Client: The target is bacterial 2-amino-4-hydroxy-6-hydroxymethyldihydropteridine pyrophosphokinase, an enzyme of folate synthesis, and the binder is a 73-residue minibinder of three helices. How does the starting design sit?
Target: MAIASSSVAVRVLLALGSNLGDRIGYLRAATAAIVERGYLERVRFSPIYETAPVGCSDQPNFLNCCITGTTSLPPDQLHSTLKALEVELGRKPRPRWHEREIDVDLILYGNLILRTPELEIPHPQALERAFVLIPAQAIAPEWIFPGTGRTIGELAATVKAEPPLRQIEESLFH
Starting binder: MTFKEKVKKIAEEVLKEVGDESPEIFKIAEKKAKKYLKEVKKEGGMTEEEYLAEFRLIFRAYLLFRRWIIKNQ

A model of the two together, with the target as the first chain:
């Protein structure tokens, strides 16, 4: 059985972002692929937030969200699978650029702390990113962020949210 | 066959029966899922409600991703 309550699986936190094209569509497609293909199980979704890009006034605003779930994939395999998914979703025949349509980042993998040239977990910029911590605290406020001794809720309460985030009405799944 | 594979097979059957824009699509899918659940032994203490919740999640994801692929071909 692909989902079994008796098997031990690792809880994970992913951050998703899009600032190009059908931003909602890309977030939904990425989430749908992750669920449908079983990369994560027991998935929960944060609200979607919009924020202005830092330091660039002529880029579209980002939409950001987080999802949690459990996985049986090893961390390096999950990471490479998510990066392959980004490429798959951005391979339209039309645009000269397409790898900015969707980002899917592995933020936390259980309590793992890993630093290799290929993969850093926790994600090295997560602690400074309001667009990661604020959506994450909406669905996993009590998770301990590895290496900090603090919960995601505590970290989100003190993170600098400039430019500010605005929750939008649309959601990943209805 | 894994649970995910069976969910996708149910999805294909439902799409063939009514199409992906039918208002009945989720009702028909859930009926098929309940029939399938009766045929499968429970393991690990998962309730019927938890099982159906995961079915609904996977089924919605399947439809959404299929529609996205079609739109972006």
């Amino acid at each position: 059985m692909a989902i079994a309550s008796s098997s031990v699986a690792v809880r994970v936190l992913l951050a998703l972002g899009s600032n190009l094209g059908d931003r909602i569509g890309y977030l939904r497609a990425a989430t749908a692929a992750i669920v449908e293909r079983g990369y994560l199980e027991r998935v929960r979704f944060s609200p979607i937030y919009e924020t202005a890009p830092v330091g660039c006034s002529d880029q579209p605003n980002f939409l950001n969200c987080c999802i949690t779930g459990t996985t049986s994939l090893p961390p390096d395999q999950l990471h490479s699978t998510l990066k392959a998914l980004e490429v798959e979703l951005g391979r339209k025949p039309r645009p000269r650029w397409h790898e900015r349509e969707i980002d899917v980042d592995l933020i936390l993998y259980g309590n793992l702390i890993l630093r290799t040239p290929e993969l850093e977990i926790p994600h090295p910029q997560a602690l400074e990113r309001a667009f990661v911590l604020i959506p994450a605290q909406a669905i996993a406020p009590e998770w301990i962020f590895p290496g900090t001794g603090r919960t995601i809720g505590e970290l989100a309460a003190t993170v600098k949210a400039e430019p500010p985030l605005r929750q939008i009405e649309e959601s990943l799944f209805h | 066959m894994t649970f995910k594979e069976k969910v996708k097979k149910i999805a294909e059957e439902v799409l063939k029966e009514v199409g992906d824009e039918s208002p009945e699509i989720f009702k028909i899918a859930e009926k098929k899922a309940k029939k399938y659940l009766k045929e499968v032994k429970k393991e690990g203490g998962m309730t019927e409600e938890e099982y159906l919740a995961e079915f609904r999640l996977i089924f919605r994801a399947y439809l959404l991703f299929r529609r996205w692929i079609i739109k972006n071909q």

Consultant: Mostly through its helix 3, against target helix residues such as A29, A32, V35 and E36 and nearby loops. Binder L57, A61, L64, F65 and W68 form a greasy strip there. Around it, binder E54 hydrogen-bonds to the backbone of target R42, and K71 forms a salt bridge with target D22. On helix 1, K4 rests against target R37 and G38, and K8 pairs with target E36. The structures and the binding effects alike are computed, not measured, and may be mistaken.

Client: The first mutant is G44Q+L57Q+I58L. G44 is on helix 2, away from the target; L57 and I58 are on helix 3. How does it fare?

Consultant: It is predicted to be deleterious, so the baseline stays. L57 lies against target V35, F45 and F173. Q57 keeps V35, reaches V43 and hydrogen-bonds to its backbone, but loses both phenylalanines. L58 gains a firmer contact with V35, and Q44 touches nothing. Probably a polar side chain suits this greasy patch poorly, though the three replacements are not separated.

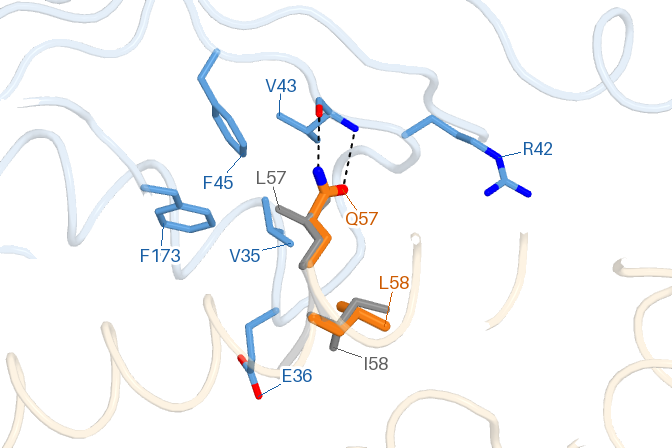
L57Q and I58L near target V35, V43, F45 and F173, with the old side chains gray, the new ones orange and the target's residues blue. Each close-up shows one of several predicted models, with close polar atoms joined by dashes; the text counts only contacts that most of the models share.

Client: Next, R60E alone. R60, on helix 3, only grazes target H174.

Consultant: This mutant is predicted to be beneficial and becomes the baseline. E60 settles against target F173 and H174 and hydrogen-bonds to the backbone of H174, while binder F65 loses its contact with target L89. As the only replacement, R60E earns the credit, probably through that added polar anchor.

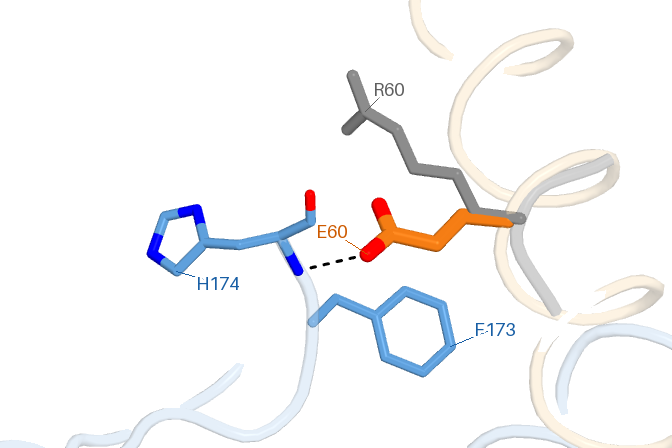
R60E beside target F173 and H174.

Client: Now K4P+K8R+L64I on that baseline: two positions on helix 1, one on helix 3.

Consultant: The mutant ranks higher, and all three replacements carry forward. P4 gives up most of K4's contact, now just skimming target E36 and G38. R8 keeps the salt bridge with E36 but not K8's other contacts there. I64 touches target R28 and A32 as well as F173, where L64 meets only F173, and F65 regains L89. The fuller greasy contact at 64 may help, but the credit can't be divided.

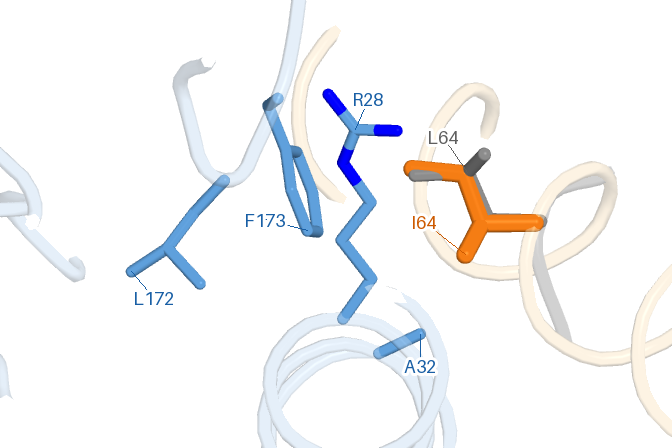
L64I with target R28, A32, L172 and F173.

Client: What about L57W+E60S+F65Q, three helix 3 positions that all touch the target?

Consultant: It is predicted to be strongly deleterious, and the baseline holds. The model gives no trustworthy placement for this mutant, so its new contacts can't be read. At stake are L57's greasy contacts, E60's hold on H174 and F65's packing against target A29, A33, R37 and L89. Putting polar glutamine among those last residues is one plausible problem, but nothing here isolates it.

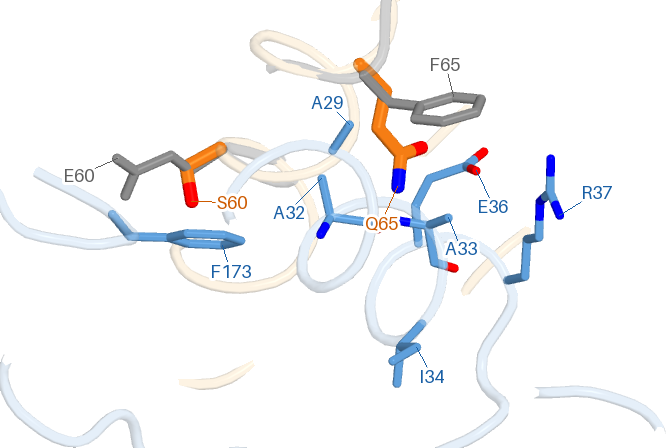
F65Q and E60S, with the mutant laid onto the earlier design's pose, near target A29, A33, R37 and F173.

Client: E54L, then, by itself?

Consultant: It ranks far lower and is not kept. E54 hydrogen-bonds to the backbone of target R42; L54 makes no steady contact. Leucine's side chain can't form hydrogen bonds, which likely explains the loss. Since nothing else changes, the penalty belongs to this position.

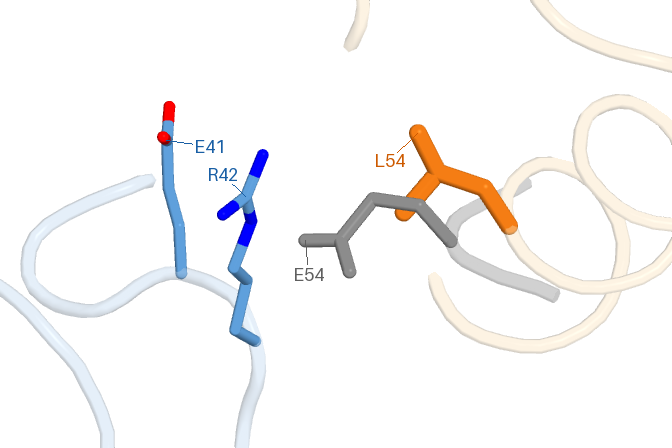
E54L near target E41 and R42.

Client: E21Q+G44E+F65L comes next. Positions 21, in a loop, and 44 don't touch the target; F65 does.

Consultant: This one is predicted to be beneficial, and all three replacements join the baseline. Yet L65 keeps only target A33, giving up A29, R37 and L89, and Q21 and E44 still touch nothing. The contacts don't explain the gain, and it can't be assigned to any one replacement.

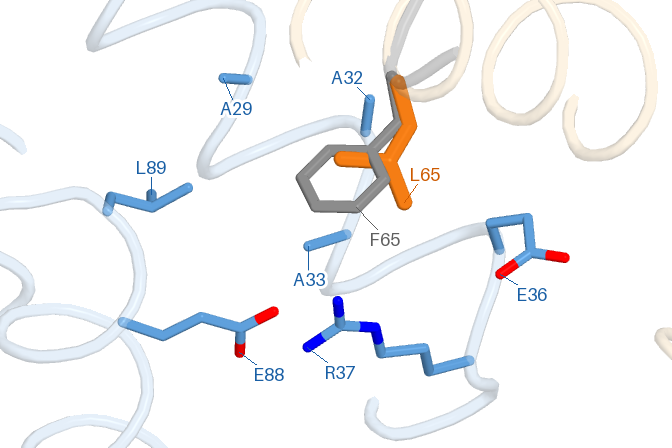
F65L among target A29, A33, R37 and L89.

Client: And L15I+E30D+I70K, one replacement on each helix?

Consultant: Predicted to be neutral; the baseline stays. None of the three positions has a steady target contact before or after, which fits the lack of effect.

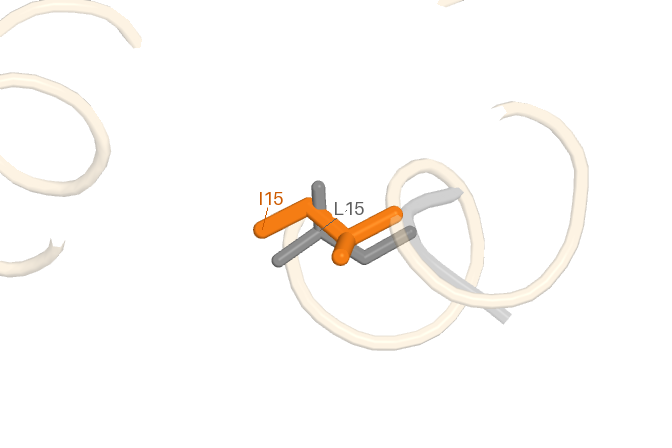
L15I, with no target residue close enough to be drawn.

Client: R8H+F26W+E60S touches three contact positions. In the baseline, F26 on helix 2 rests against target H174.

Consultant: It is predicted to be strongly deleterious, so none is kept. H8 still contacts E36, through hydrogen bonds instead of a salt bridge. W26 loses H174, and S60 keeps F173 but loses H174 too. E54 also lets go of R42. Serine's small side chain may be too short to replace glutamate at 60, but the three effects are mixed.

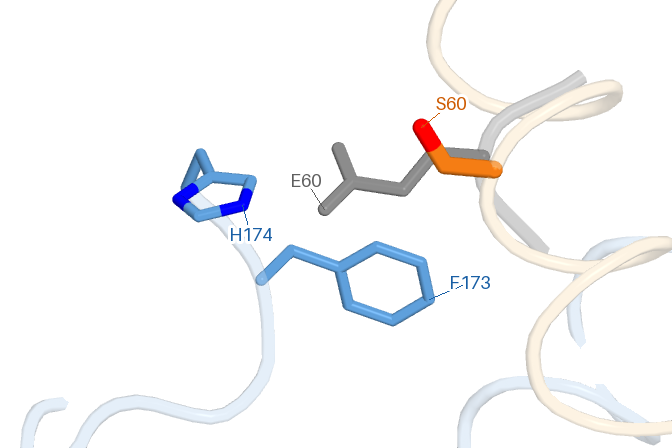
E60S beside target F173 and H174.

Client: K16A, a single change on helix 1?

Consultant: About level with the baseline, which is unchanged. Neither K16 nor A16 has a steady contact with the target, so losing the charge appears to cost nothing at the interface.

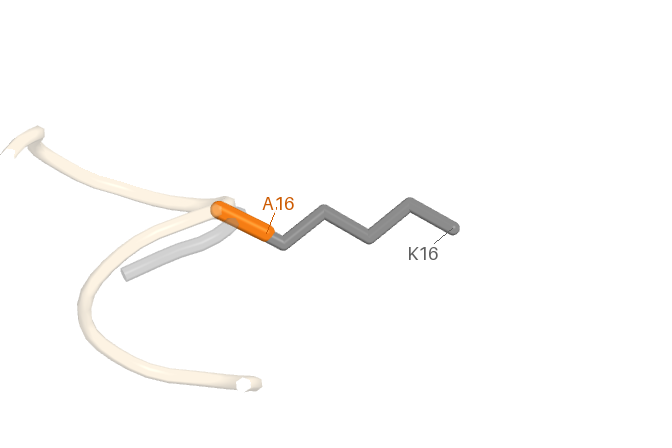
K16A, with no target residue close enough to be drawn.

Client: I64K, also alone, replaces the isoleucine that lies against target R28, A32 and F173.

Consultant: It ranks far lower, and I64 stays. The mutant has no reliable predicted pose, so K64's contacts are unknown. A charged side chain probably fits badly where a greasy one lies, and here the fall does belong to one replacement.

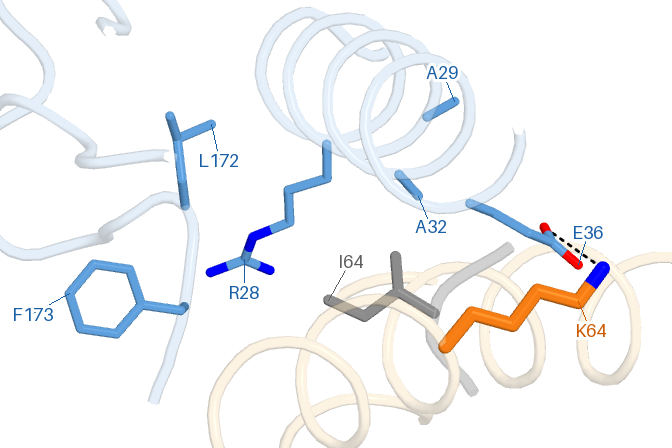
I64K near target R28, A32 and F173.

Client: A61R+I64H+W68L alters three neighbors on the helix 3 contact face.

Consultant: Strongly deleterious, by prediction, and dropped. Again no dependable pose emerges. A61 normally sits against target A32, V35, E36 and F173, and W68 against G25, Y26, A29 and L89. Large, charged arginine may not fit where alanine does, but the blame can't be shared out.

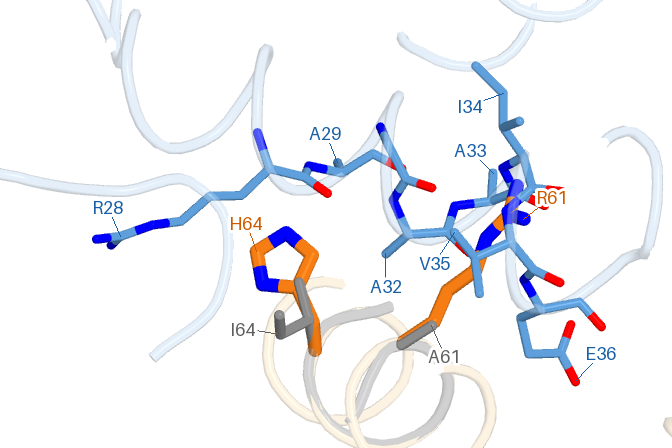
A61R and I64H, with the mutant laid onto the earlier design's pose, near target R28, A32, V35 and E36.

Client: I58S+E60R+W68F?

Consultant: It is predicted to be much worse, so the baseline remains. The binder adopts a different pose: F68 lands on target V35, V43 and F45, R60 pairs with E36, and S58 only skims D22 and G25. E60's contacts with F173 and H174 are gone. Arginine's positive charge may favor E36 and help shift the pose, though any of the three could contribute.

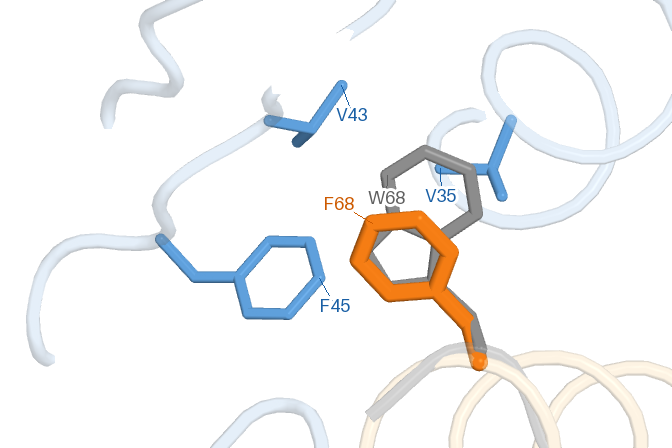
W68F near target V35, V43 and F45, with the old binder laid onto the new pose.

Client: E54Q+E60Q+K71R makes gentler swaps at three polar contacts.

Consultant: The mutant ranks lower, though not drastically, and isn't adopted. Q54 loses the hydrogen bond to R42's backbone and hardly meets that residue. Q60 keeps F173, H174 and the bond to H174's backbone, but not its other hydrogen bond to H174. R71 preserves the salt bridge with D22, as its matching charge would suggest. The weakened hold at 54 is a likely factor, not a proven one.

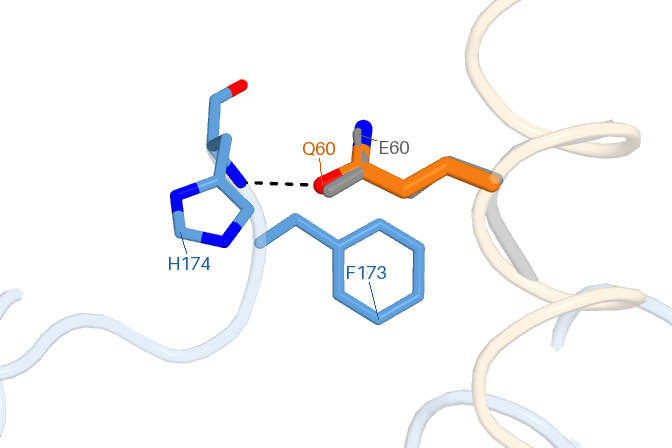
E60Q beside target F173 and H174.

Client: P4E+A61D+L65I?

Consultant: Predicted to be strongly deleterious; the baseline stands. With no credible pose, the new contacts can't be judged. A61 lies partly against target E36, so an aspartate there would bring two negative charges close, a possible but unisolated cause.

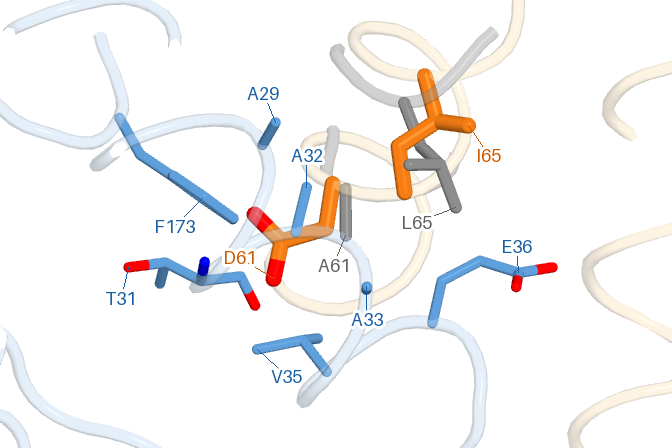
L65I and A61D, with the mutant laid onto the earlier design's pose, near target A32, A33, V35 and E36.

Client: P4A+R8K+E60R?

Consultant: It ranks far lower and is set aside. The pose changes here too. R60 takes up a salt bridge with E36, K8 has no steady contact, and A4 merely grazes D22. E60's contacts with F173 and H174 disappear. As before, arginine at 60 may be drawn to E36's opposite charge, but it doesn't come alone.

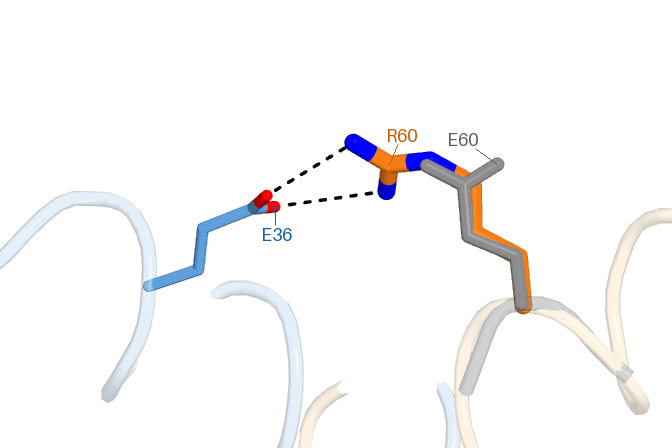
E60R near target E36, with the old binder laid onto the new pose.

Client: And E54D+L57Y+W68Q?

Consultant: This is predicted to be strongly deleterious, so the baseline is kept. D54 forms salt bridges with target R42 and R44, and binder E50 gains one with R42. Even so, Y57 keeps only F45 and F173, Q68 hardly meets A29, and K71 loses D22. Glutamine is a poor stand-in for tryptophan's broad aromatic surface, which may outweigh the new charge pairs.

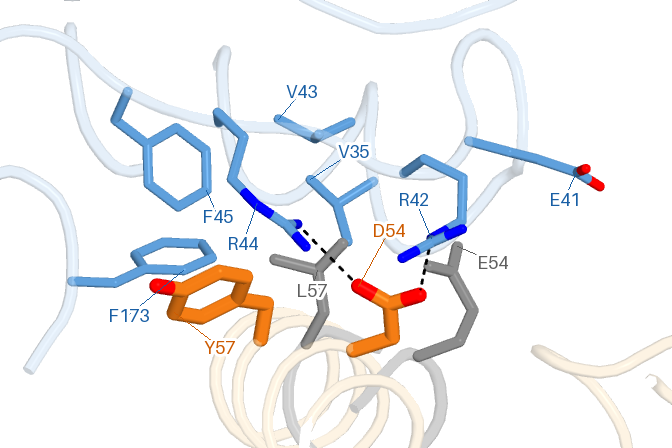
L57Y and E54D near target V35, R42, V43, R44, F45 and F173.

Client: Which design is left standing?

Consultant: The one carrying R60E, K4P+K8R+L64I and E21Q+G44E+F65L. It is predicted to rank far higher than the start, with a confident modelled interface.
Final binder: MTFPEKVRKIAEEVLKEVGDQSPEIFKIAEKKAKKYLKEVKKEEGMTEEEYLAEFRLIFEAYLILRRWIIKNQ

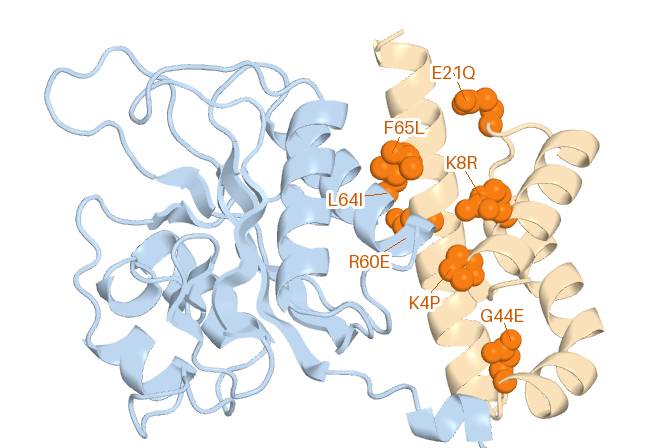
The whole final complex, with the target pale blue, the binder pale orange and the side chains that differ from the start as orange spheres.

Client: So what does this target want from a binder?

Consultant: The predictions favor a greasy strip on helix 3, flanked by well-placed charges. The clearest evidence comes from single replacements: keep glutamate at 54 for target R42, glutamate rather than arginine at 60 for F173 and H174, and an uncharged, greasy side chain at 64.

Other lessons come from mixed mutants and are less certain. Leucine at 57 looks best against V35, V43, F45 and F173; glutamine, tryptophan and tyrosine all appear in losing mutants. Small alanine suits 61, and tryptophan suits 68. Leucine at 65 belongs to a favorable set, despite its fewer contacts. A basic residue at 8 can pair with E36, and one at 71 with D22.

Avoid charge within the greasy strip, and be wary of arginine at 60, which twice accompanies a changed pose. Positions away from the interface, such as 16, seem free to vary, but offer little predicted gain in binding.